The target is an HTH marR-type domain-containing protein from Actinomycetes.

Target sequence: MHGTDAVAIVEIINAEGRGLPLRPAHLAERIGLTTGATSILLNRLEKAGHVVRTHEHRDRRVVTLRSTPGIHAAATAFYEPLSRLLGTVLGDYSAADLERTDSVVSRLRSTMHTHMSELDPPDRSPAS

Starting binder sequence: MLSPYRFKNILFLLIVILQEEIKEHREEIIERMQEGGMSKEDAELIIEIIEAMFNRIKRDLLS

A model of the two together, with the target as the first chain:
Amino acid sequence: MHGTDAVAIVEIINAEGRGLPLRPAHLAERIGLTTGATSILLNRLEKAGHVVRTHEHRDRRVVTLRSTPGIHAAATAFYEPLSRLLGTVLGDYSAADLERTDSVVSRLRSTMHTHMSELDPPDRSPAS
Amino acid sequence: MLSPYRFKNILFLLIVILQEEIKEHREEIIERMQEGGMSKEDAELIIEIIEAMFNRIKRDLLS
């Protein structure tokens, strides 16, 4: 299924970006699968050309996971132009305007969070 | 020292809005990717990857 495959790829990409590529066992833990199910998933993704297993550690028995350039480039090509357009729109506003807008949203979020925190599980009120 | 996270709440809302736009235009986005030579299966996976990346960013912004 695409959902679990997508989450696995995102975890692999994120770990690469931090300079700490995941091992298969670590990926299994992060996506909530058994090691066996993770191996099947990795075999599928590697066959499809989206992930590779590499031996980059001093101990060559250690396997690490990397995404392929094609999958990363495709995702970037989708969001990067829109990100630039949105950045241009935001650039039309002063820092003070953006700070005010951000503060209003922050207050609204806090108000909703406080309200939701006060919605404890209902007791067995007989009134209804 | 200016941080790219200075406007976290604006960024959070932008991601929410963008996710709704992607959902509404899913088939059009897939068609455009296929016109560029991508299989439908790969185009669908790319959309799911983008969704997963956005969900992760939203979680990080709530930290």

All structures and effects described here come from computational prediction rather than measurement, and real binding may differ.

The first variant, p.Asn9Leu, replaces an asparagine in the binder's first helix that hydrogen-bonds to target Asp102 and Arg109 and rests against Val105 and Ser106. Its affinity probably sinks far below that of the starting design, which remains the baseline. The model cannot place this binder reliably. Leucine's side chain forms no hydrogen bonds, so it likely leaves the target's polar groups without a partner.

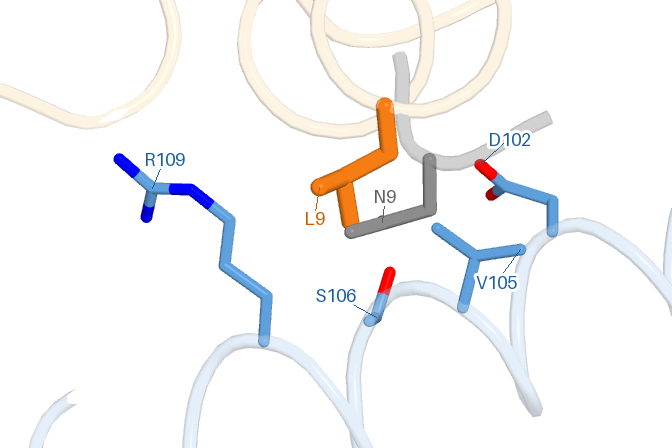
Close-up of p.Asn9Leu with target Asp102, Val105, Ser106 and Arg109, showing the old side chain in gray, the new one in orange and target residues in blue. Only one of the repeated predictions is pictured each time, with dashes for its possible hydrogen bonds; a bond that most other predictions lack is treated as absent in the text.

In the loop before that helix, p.Arg6Met replaces an arginine that forms a salt bridge with target Glu99. Incorporating it is predicted to reduce affinity. Methionine still lies against Glu99 but cannot pair with its charge, which is the likely cost. A distant hydrogen bond between binder Asp42 and target His50 also disappears.

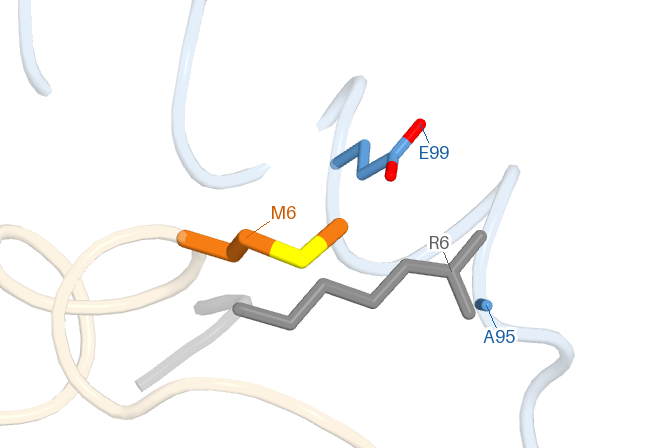
Close-up of p.Arg6Met with target Ala95 and Glu99.

The replacement p.Ile49Leu falls in the binder's second helix, where the isoleucine nestles among target Ala6, Ile9 and Ile71. In silico, it should lower affinity sharply. No dependable binding arrangement emerges. Leucine is the same size but branches farther from the backbone, which suggests that this hydrophobic site is sensitive to shape.

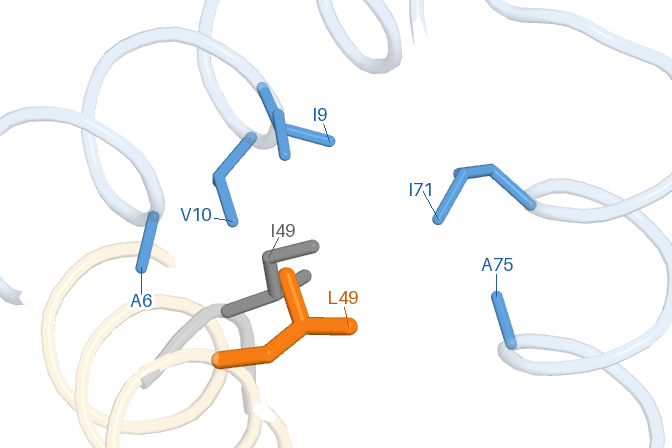
Close-up of p.Ile49Leu with target Ala6, Ile9, Val10, Ile71 and Ala75.

With p.Asn9Glu, an acid replaces the asparagine that bonds to target Asp102 and Arg109. This variant's affinity probably falls well below the baseline, and its position on the target is uncertain. Glutamate could in principle pair with Arg109, but it is longer, lacks a hydrogen-bond donor and brings negative charge close to Asp102. Both replacements at binder position 9 point to a need for the small, neutral amide.

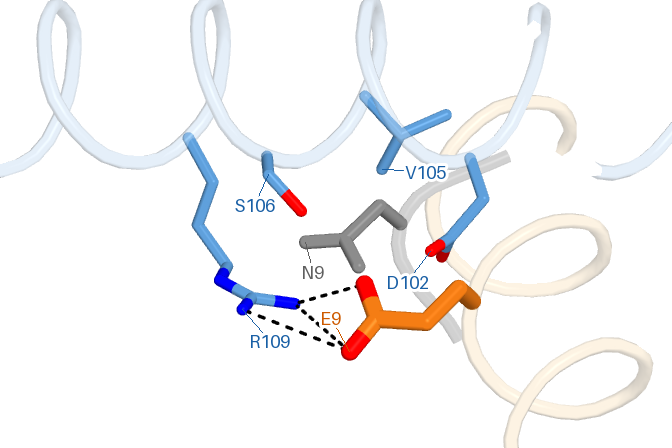
Close-up of p.Asn9Glu with target Asp102, Val105, Ser106 and Arg109.

The p.Ile46Leu variant alters a second-helix residue that sits against target Ile71 and Ala74. Incorporating it is not expected to alter affinity, and the baseline stands. Leucine keeps Ala74 and trades Ile71 for Ala75. One hydrophobic contact apparently substitutes for another, so this position seems less particular about shape than binder position 49.

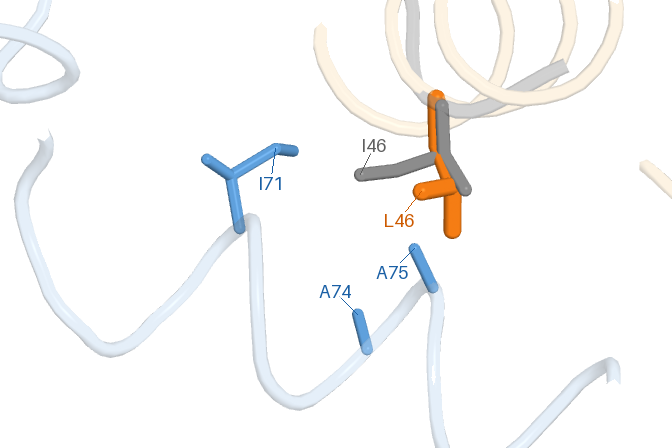
Close-up of p.Ile46Leu with target Ile71, Ala74 and Ala75.

Farther along that helix, p.Arg56Gln replaces an arginine that forms a salt bridge with target Glu11 and contacts Asn14, while lying near the like charges of Arg18 and Arg30. In silico, affinity should stay about the same, so the arginine stays. Glutamine only grazes Asn14. Attraction and repulsion vanish together, and the two may roughly cancel.

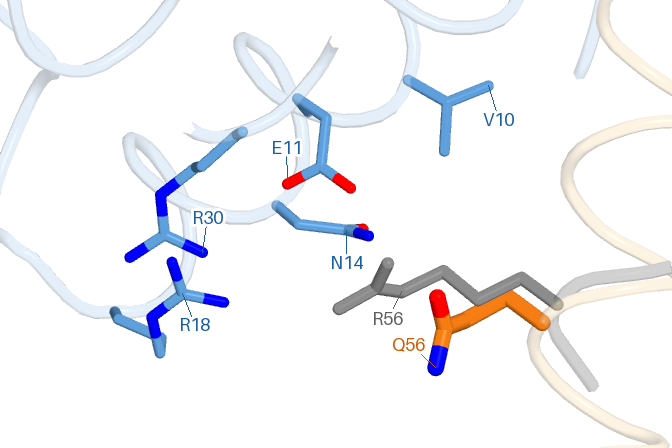
Close-up of p.Arg56Gln with target Val10, Glu11, Asn14, Arg18 and Arg30.

The variant p.Ala52Val + p.Asp60Glu changes an alanine facing target Val7 and Val10, along with an aspartate that has no lasting target contact. Its affinity probably rises above the baseline, and both replacements are carried forward. Val52 adds contact with target Ala6, while binder Leu45 gains target Met1 and binder Ile49 gains target Val10. Glu60 still makes no steady contact. Fuller hydrophobic packing around Val52 is a plausible explanation, although neither replacement is tested alone.

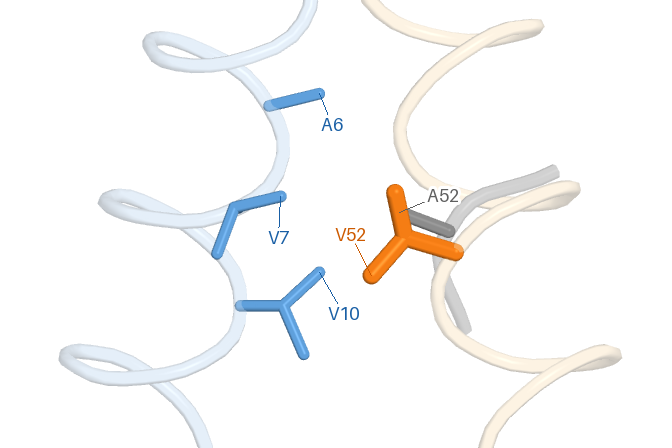
Close-up of p.Ala52Val with target Ala6, Val7 and Val10.

In p.Glu48Tyr + p.Met53Ser, the original glutamate brushes target Met1, His2, Gly3 and Ala6, and the methionine leans on Val10. Incorporating the pair is predicted to reduce affinity greatly, and the model settles on no clear complex. Serine may leave a gap in the hydrophobic face, or tyrosine may crowd the start of the target chain. The two effects cannot be separated.

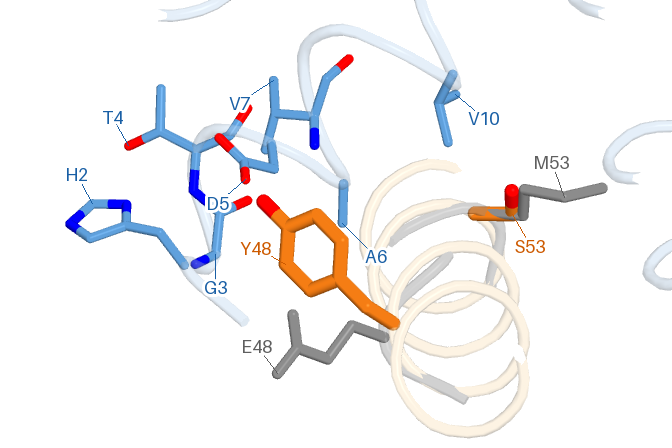
Close-up of p.Glu48Tyr + p.Met53Ser, laid onto the earlier design's pose, with target His2, Gly3, Ala6, Val7 and Val10.

The replacement p.Asp42Gln concerns the binder aspartate that hydrogen-bonds to His50 in a target loop. In silico, it should leave affinity essentially unchanged, and it is not adopted. Glutamine makes only glancing contact with His50, and binder Leu45 loses target Met1. The hydrogen bond therefore seems to contribute little, which also makes its loss an unlikely explanation for the p.Arg6Met result.

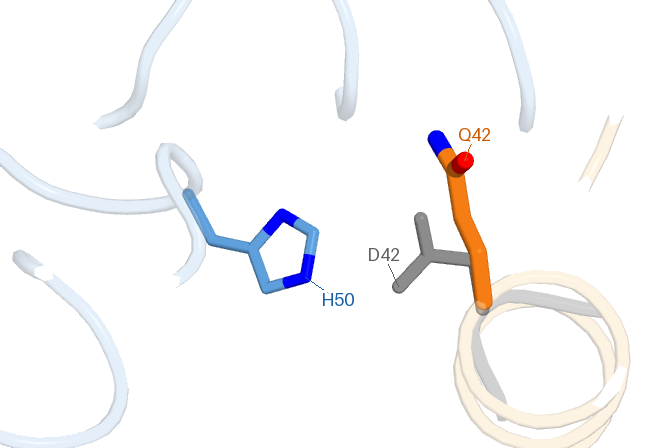
Close-up of p.Asp42Gln with target His50.

The variant p.Leu45Gly + p.Ile49Leu alters two residues a helical turn apart. The leucine contacts target Met1, Asp5, Ala6, Ile9 and His50, and the isoleucine contacts Ala6, Ile9, Val10 and Ile71. Affinity probably drops far below the baseline, with no trustworthy placement of the binder. Glycine removes a well-packed side chain and tends to loosen helices, but p.Ile49Leu alone gave a similarly large predicted loss, so the glycine's share is unknown.

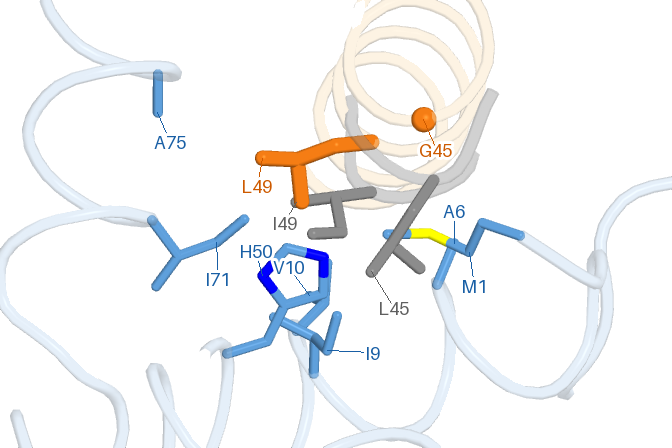
Close-up of p.Leu45Gly + p.Ile49Leu with target Met1, Ala6, Ile9, Val10, His50, Ile71 and Ala75.

With p.Leu2Lys + p.Leu14Asn, two binder leucines become polar. Leu2 has no consistent target contact, and Leu14 just reaches target Leu90. Incorporating both is expected to make little difference to affinity, and the baseline is kept. Neither new side chain engages the target steadily, so these positions appear peripheral. Elsewhere, binder Glu48 settles against target His2 and hydrogen-bonds to the Gly3 backbone, while the contacts gained earlier by binder Leu45 and Ile49 lapse.

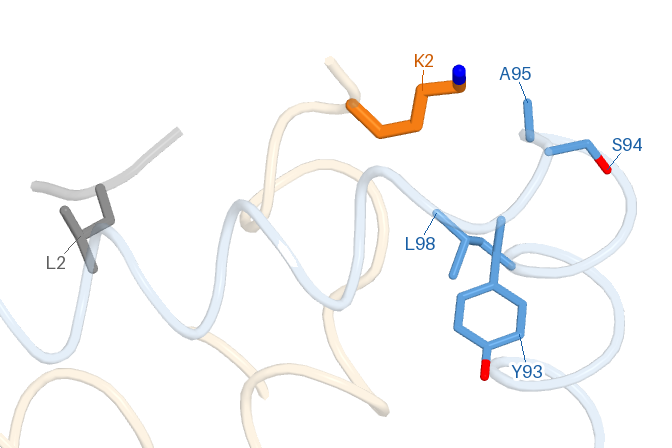
Close-up of p.Leu2Lys, with the old binder laid onto the new pose, showing target Tyr93, Ser94, Ala95 and Leu98.

The variant p.Asp42Arg + p.Glu48Arg reverses two charges, at the aspartate bonded to target His50 and the glutamate that skims the target's first few residues. In silico, affinity should hold roughly steady, and neither is retained. Arg42 hydrogen-bonds to the backbone of target Gly70, Arg48 lies against Ala6, and binder Ile29 gains contact with target Phe78. Negative charge seems dispensable here, perhaps because long, flexible side chains can find other partners.

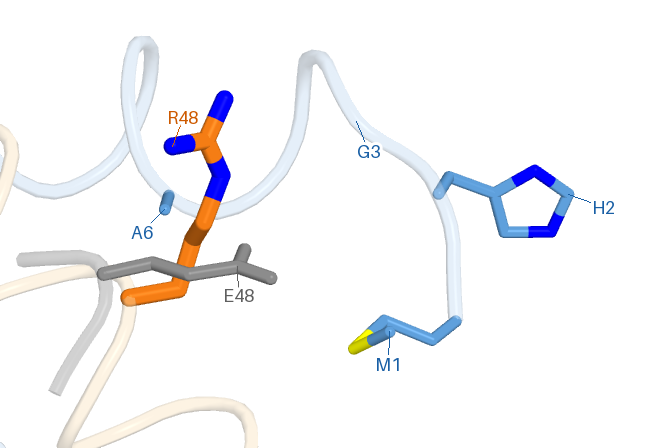
Close-up of p.Glu48Arg with target Met1, His2, Gly3 and Ala6.

Back in the first helix, p.Ile10Asp replaces an isoleucine that fits against target Leu98, Thr101 and Asp102 and bonds to Asp102 through its backbone. This variant's affinity probably falls far short of the baseline. The model finds no convincing way to dock it. Aspartate likely gives up the hydrophobic fit while placing a negative charge next to that of Asp102.

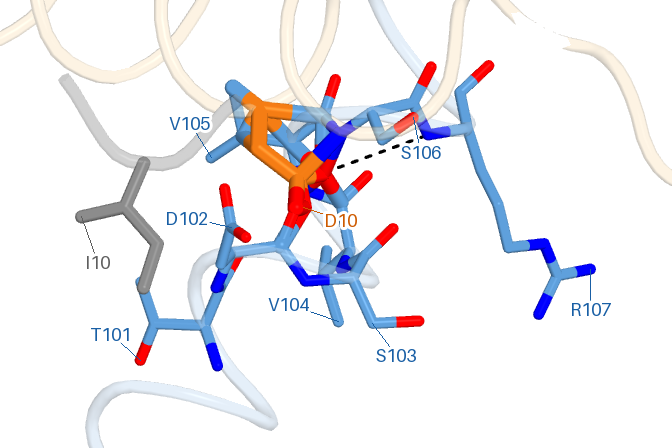
Close-up of p.Ile10Asp with target Thr101, Asp102, Val105 and Ser106.

The replacement p.Arg56Tyr puts an aromatic ring in place of the arginine that pairs with target Glu11 and sits near Arg18. Incorporating it is predicted to boost affinity, and this variant becomes the baseline. Tyrosine lies against target Val10 and Glu11 and hydrogen-bonds to Glu11. Binder Ile29 also gains target Phe78, while binder Leu45 loses target Met1. Glutamine removed the charge without a predicted gain, so the benefit probably comes from adding packing while keeping a polar link to Glu11.

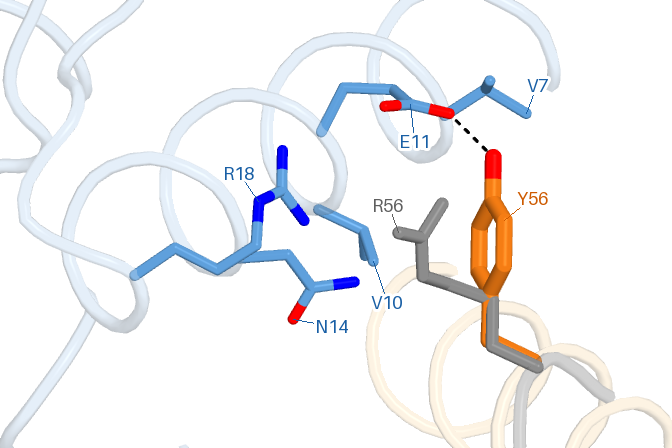
Close-up of p.Arg56Tyr with target Val7, Val10, Glu11, Asn14 and Arg18.

In p.Asp42Asn + p.Ile49Tyr, the original aspartate bonds to target His50, and the isoleucine sits among Ala6, Ile9, Val10 and Ile71. In silico, the pair should lower affinity. Asn42 preserves the hydrogen bond. Tyr49 loses Ala6 but reaches target Ile13, His72 and Ala75, hydrogen-bonding to His72. Binder Leu2, Leu45 and Ile50 gain contacts too, while binder Met53 loses target Val10. The added contacts do not explain the decline. The bulky ring may disturb the surrounding fit, though it is not tested separately from Asn42.

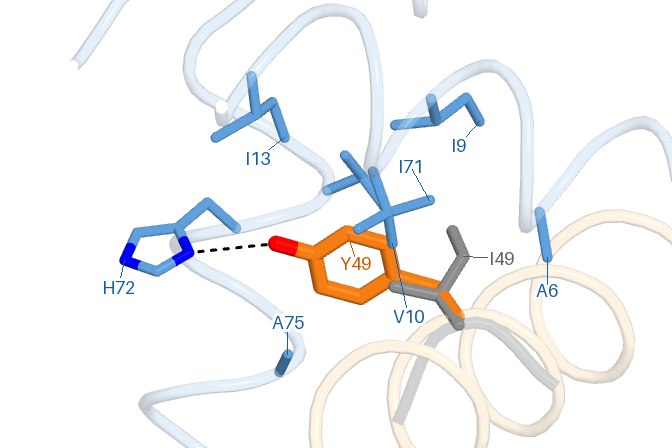
Close-up of p.Ile49Tyr with target Ala6, Ile9, Val10, Ile13, Ile71, His72 and Ala75.

The p.Ile49Val variant shortens the same isoleucine, which touches target Ala6, Ile9, Val10 and Ile71. Its affinity probably stays level with the baseline, which keeps Ile49. Valine holds only Ala6 and Ile9, while binder Ile50 picks up target Ala75. Valine and isoleucine both branch at the beta carbon, unlike leucine and tyrosine, so that shape may matter more here than reach.

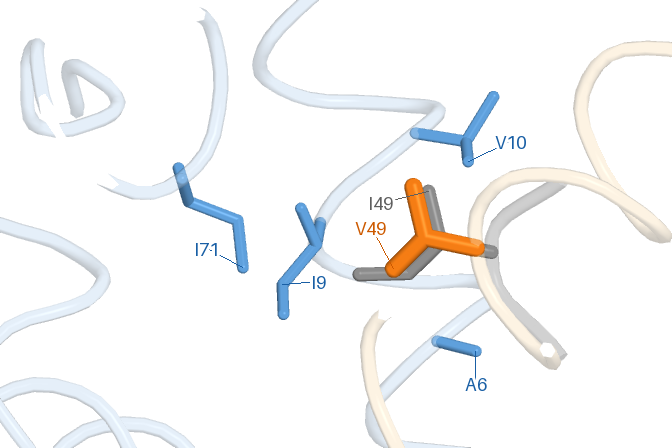
Close-up of p.Ile49Val with target Ala6, Ile9, Val10 and Ile71.

The replacement p.Ile22Val trims a first-helix residue resting on target Phe78. Incorporating it is expected to leave affinity much as it is, so the baseline is unchanged. Valine still meets the ring, suggesting that the extra carbon of isoleucine adds little.

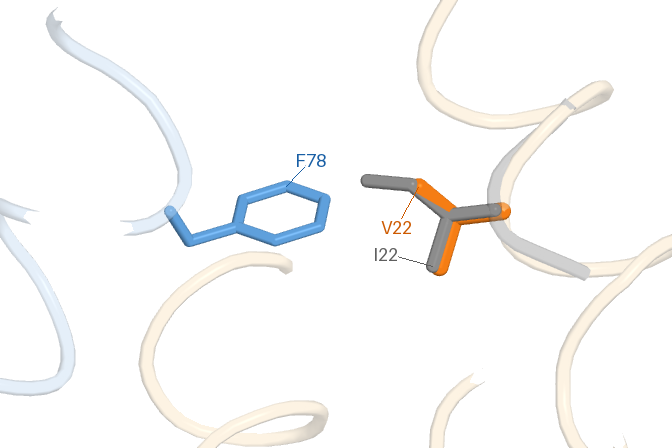
Close-up of p.Ile22Val with target Phe78.

The variant p.Ile10Tyr + p.Met38Trp enlarges the isoleucine set against target Leu98, Thr101 and Asp102, as well as a loop methionine in faint contact with Ala74. In silico, it should lower affinity steeply, and the binder's placement becomes uncertain. Tyrosine may be too large for a site that also seems to reject aspartate, but the tryptophan could contribute as well.

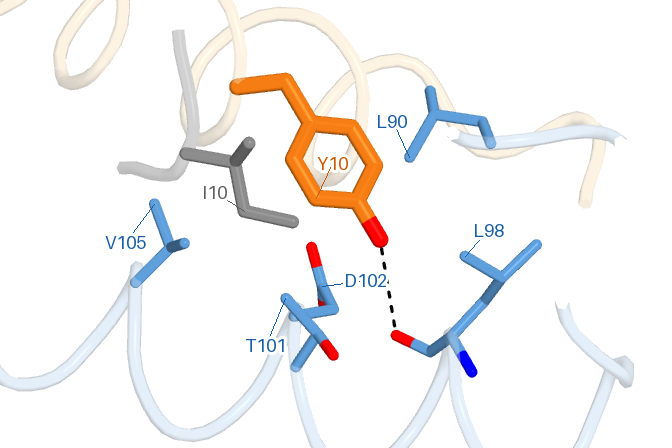
Close-up of p.Ile10Tyr with target Leu90, Leu98, Thr101, Asp102 and Val105.

With p.Phe7Trp + p.Lys8Gln, the replacements fall on a phenylalanine that covers target Leu98, Glu99 and Asp102 and a lysine whose backbone bonds to Asp102. This variant's affinity probably matches the baseline, and it is not carried forward. Tryptophan keeps the phenylalanine's contacts and adds target Ala95, to no evident benefit. Gln8 retains the hydrogen bond, as is reasonable for one made by the backbone.

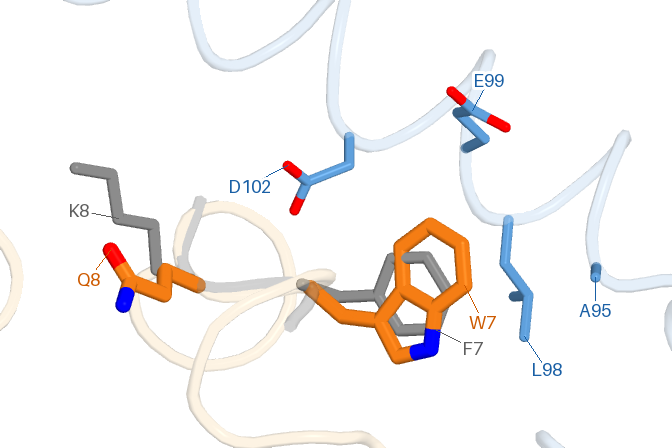
Close-up of p.Phe7Trp + p.Lys8Gln with target Ala95, Leu98, Glu99 and Asp102.

The best design overall is p.Ala52Val + p.Arg56Tyr + p.Asp60Glu. It is predicted to bind far better than the starting design, and its interface is modelled with confidence.

Final binder sequence: MLSPYRFKNILFLLIVILQEEIKEHREEIIERMQEGGMSKEDAELIIEIIEVMFNYIKRELLS

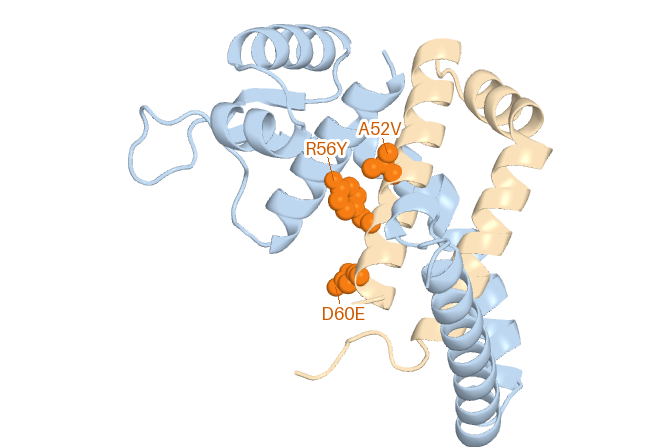
The whole final complex, with the target in pale blue, the binder in pale orange and the side chains that differ from the start as orange spheres.

The predictions favor a binder that holds two main regions of this target. One centers on target Asp102, which takes hydrogen bonds from the backbone of binder residues 8 to 10. Here they favor asparagine at binder position 9, a medium-sized hydrophobic residue such as isoleucine at 10, an aromatic ring at 7 and a positive charge at 6 to pair with target Glu99.

The other is the hydrophobic surface around target Ala6, Val7, Ile9, Val10 and Ile71. It appears to suit isoleucine or valine at binder position 49, isoleucine or leucine at 46, and tyrosine at 56, where one side chain both packs and bonds to target Glu11. Valine at 52, Leu45 and Met53 are worth keeping, although the evidence for each comes from paired replacements. Between the two regions, binder Leu18 meets target Leu82, and binder Ile22, Ile29 and Ile50 gather around target Phe78, with valine also serving at 22.

Binder positions 2, 8, 14 and 42 look permissive, and 48 accepts arginine alongside Arg42. The predictions argue against acidic side chains beside target Asp102, leucine at binder position 9 or 49, and losing the charge at 6. More tentatively, they disfavor bulky rings at 10 or 49.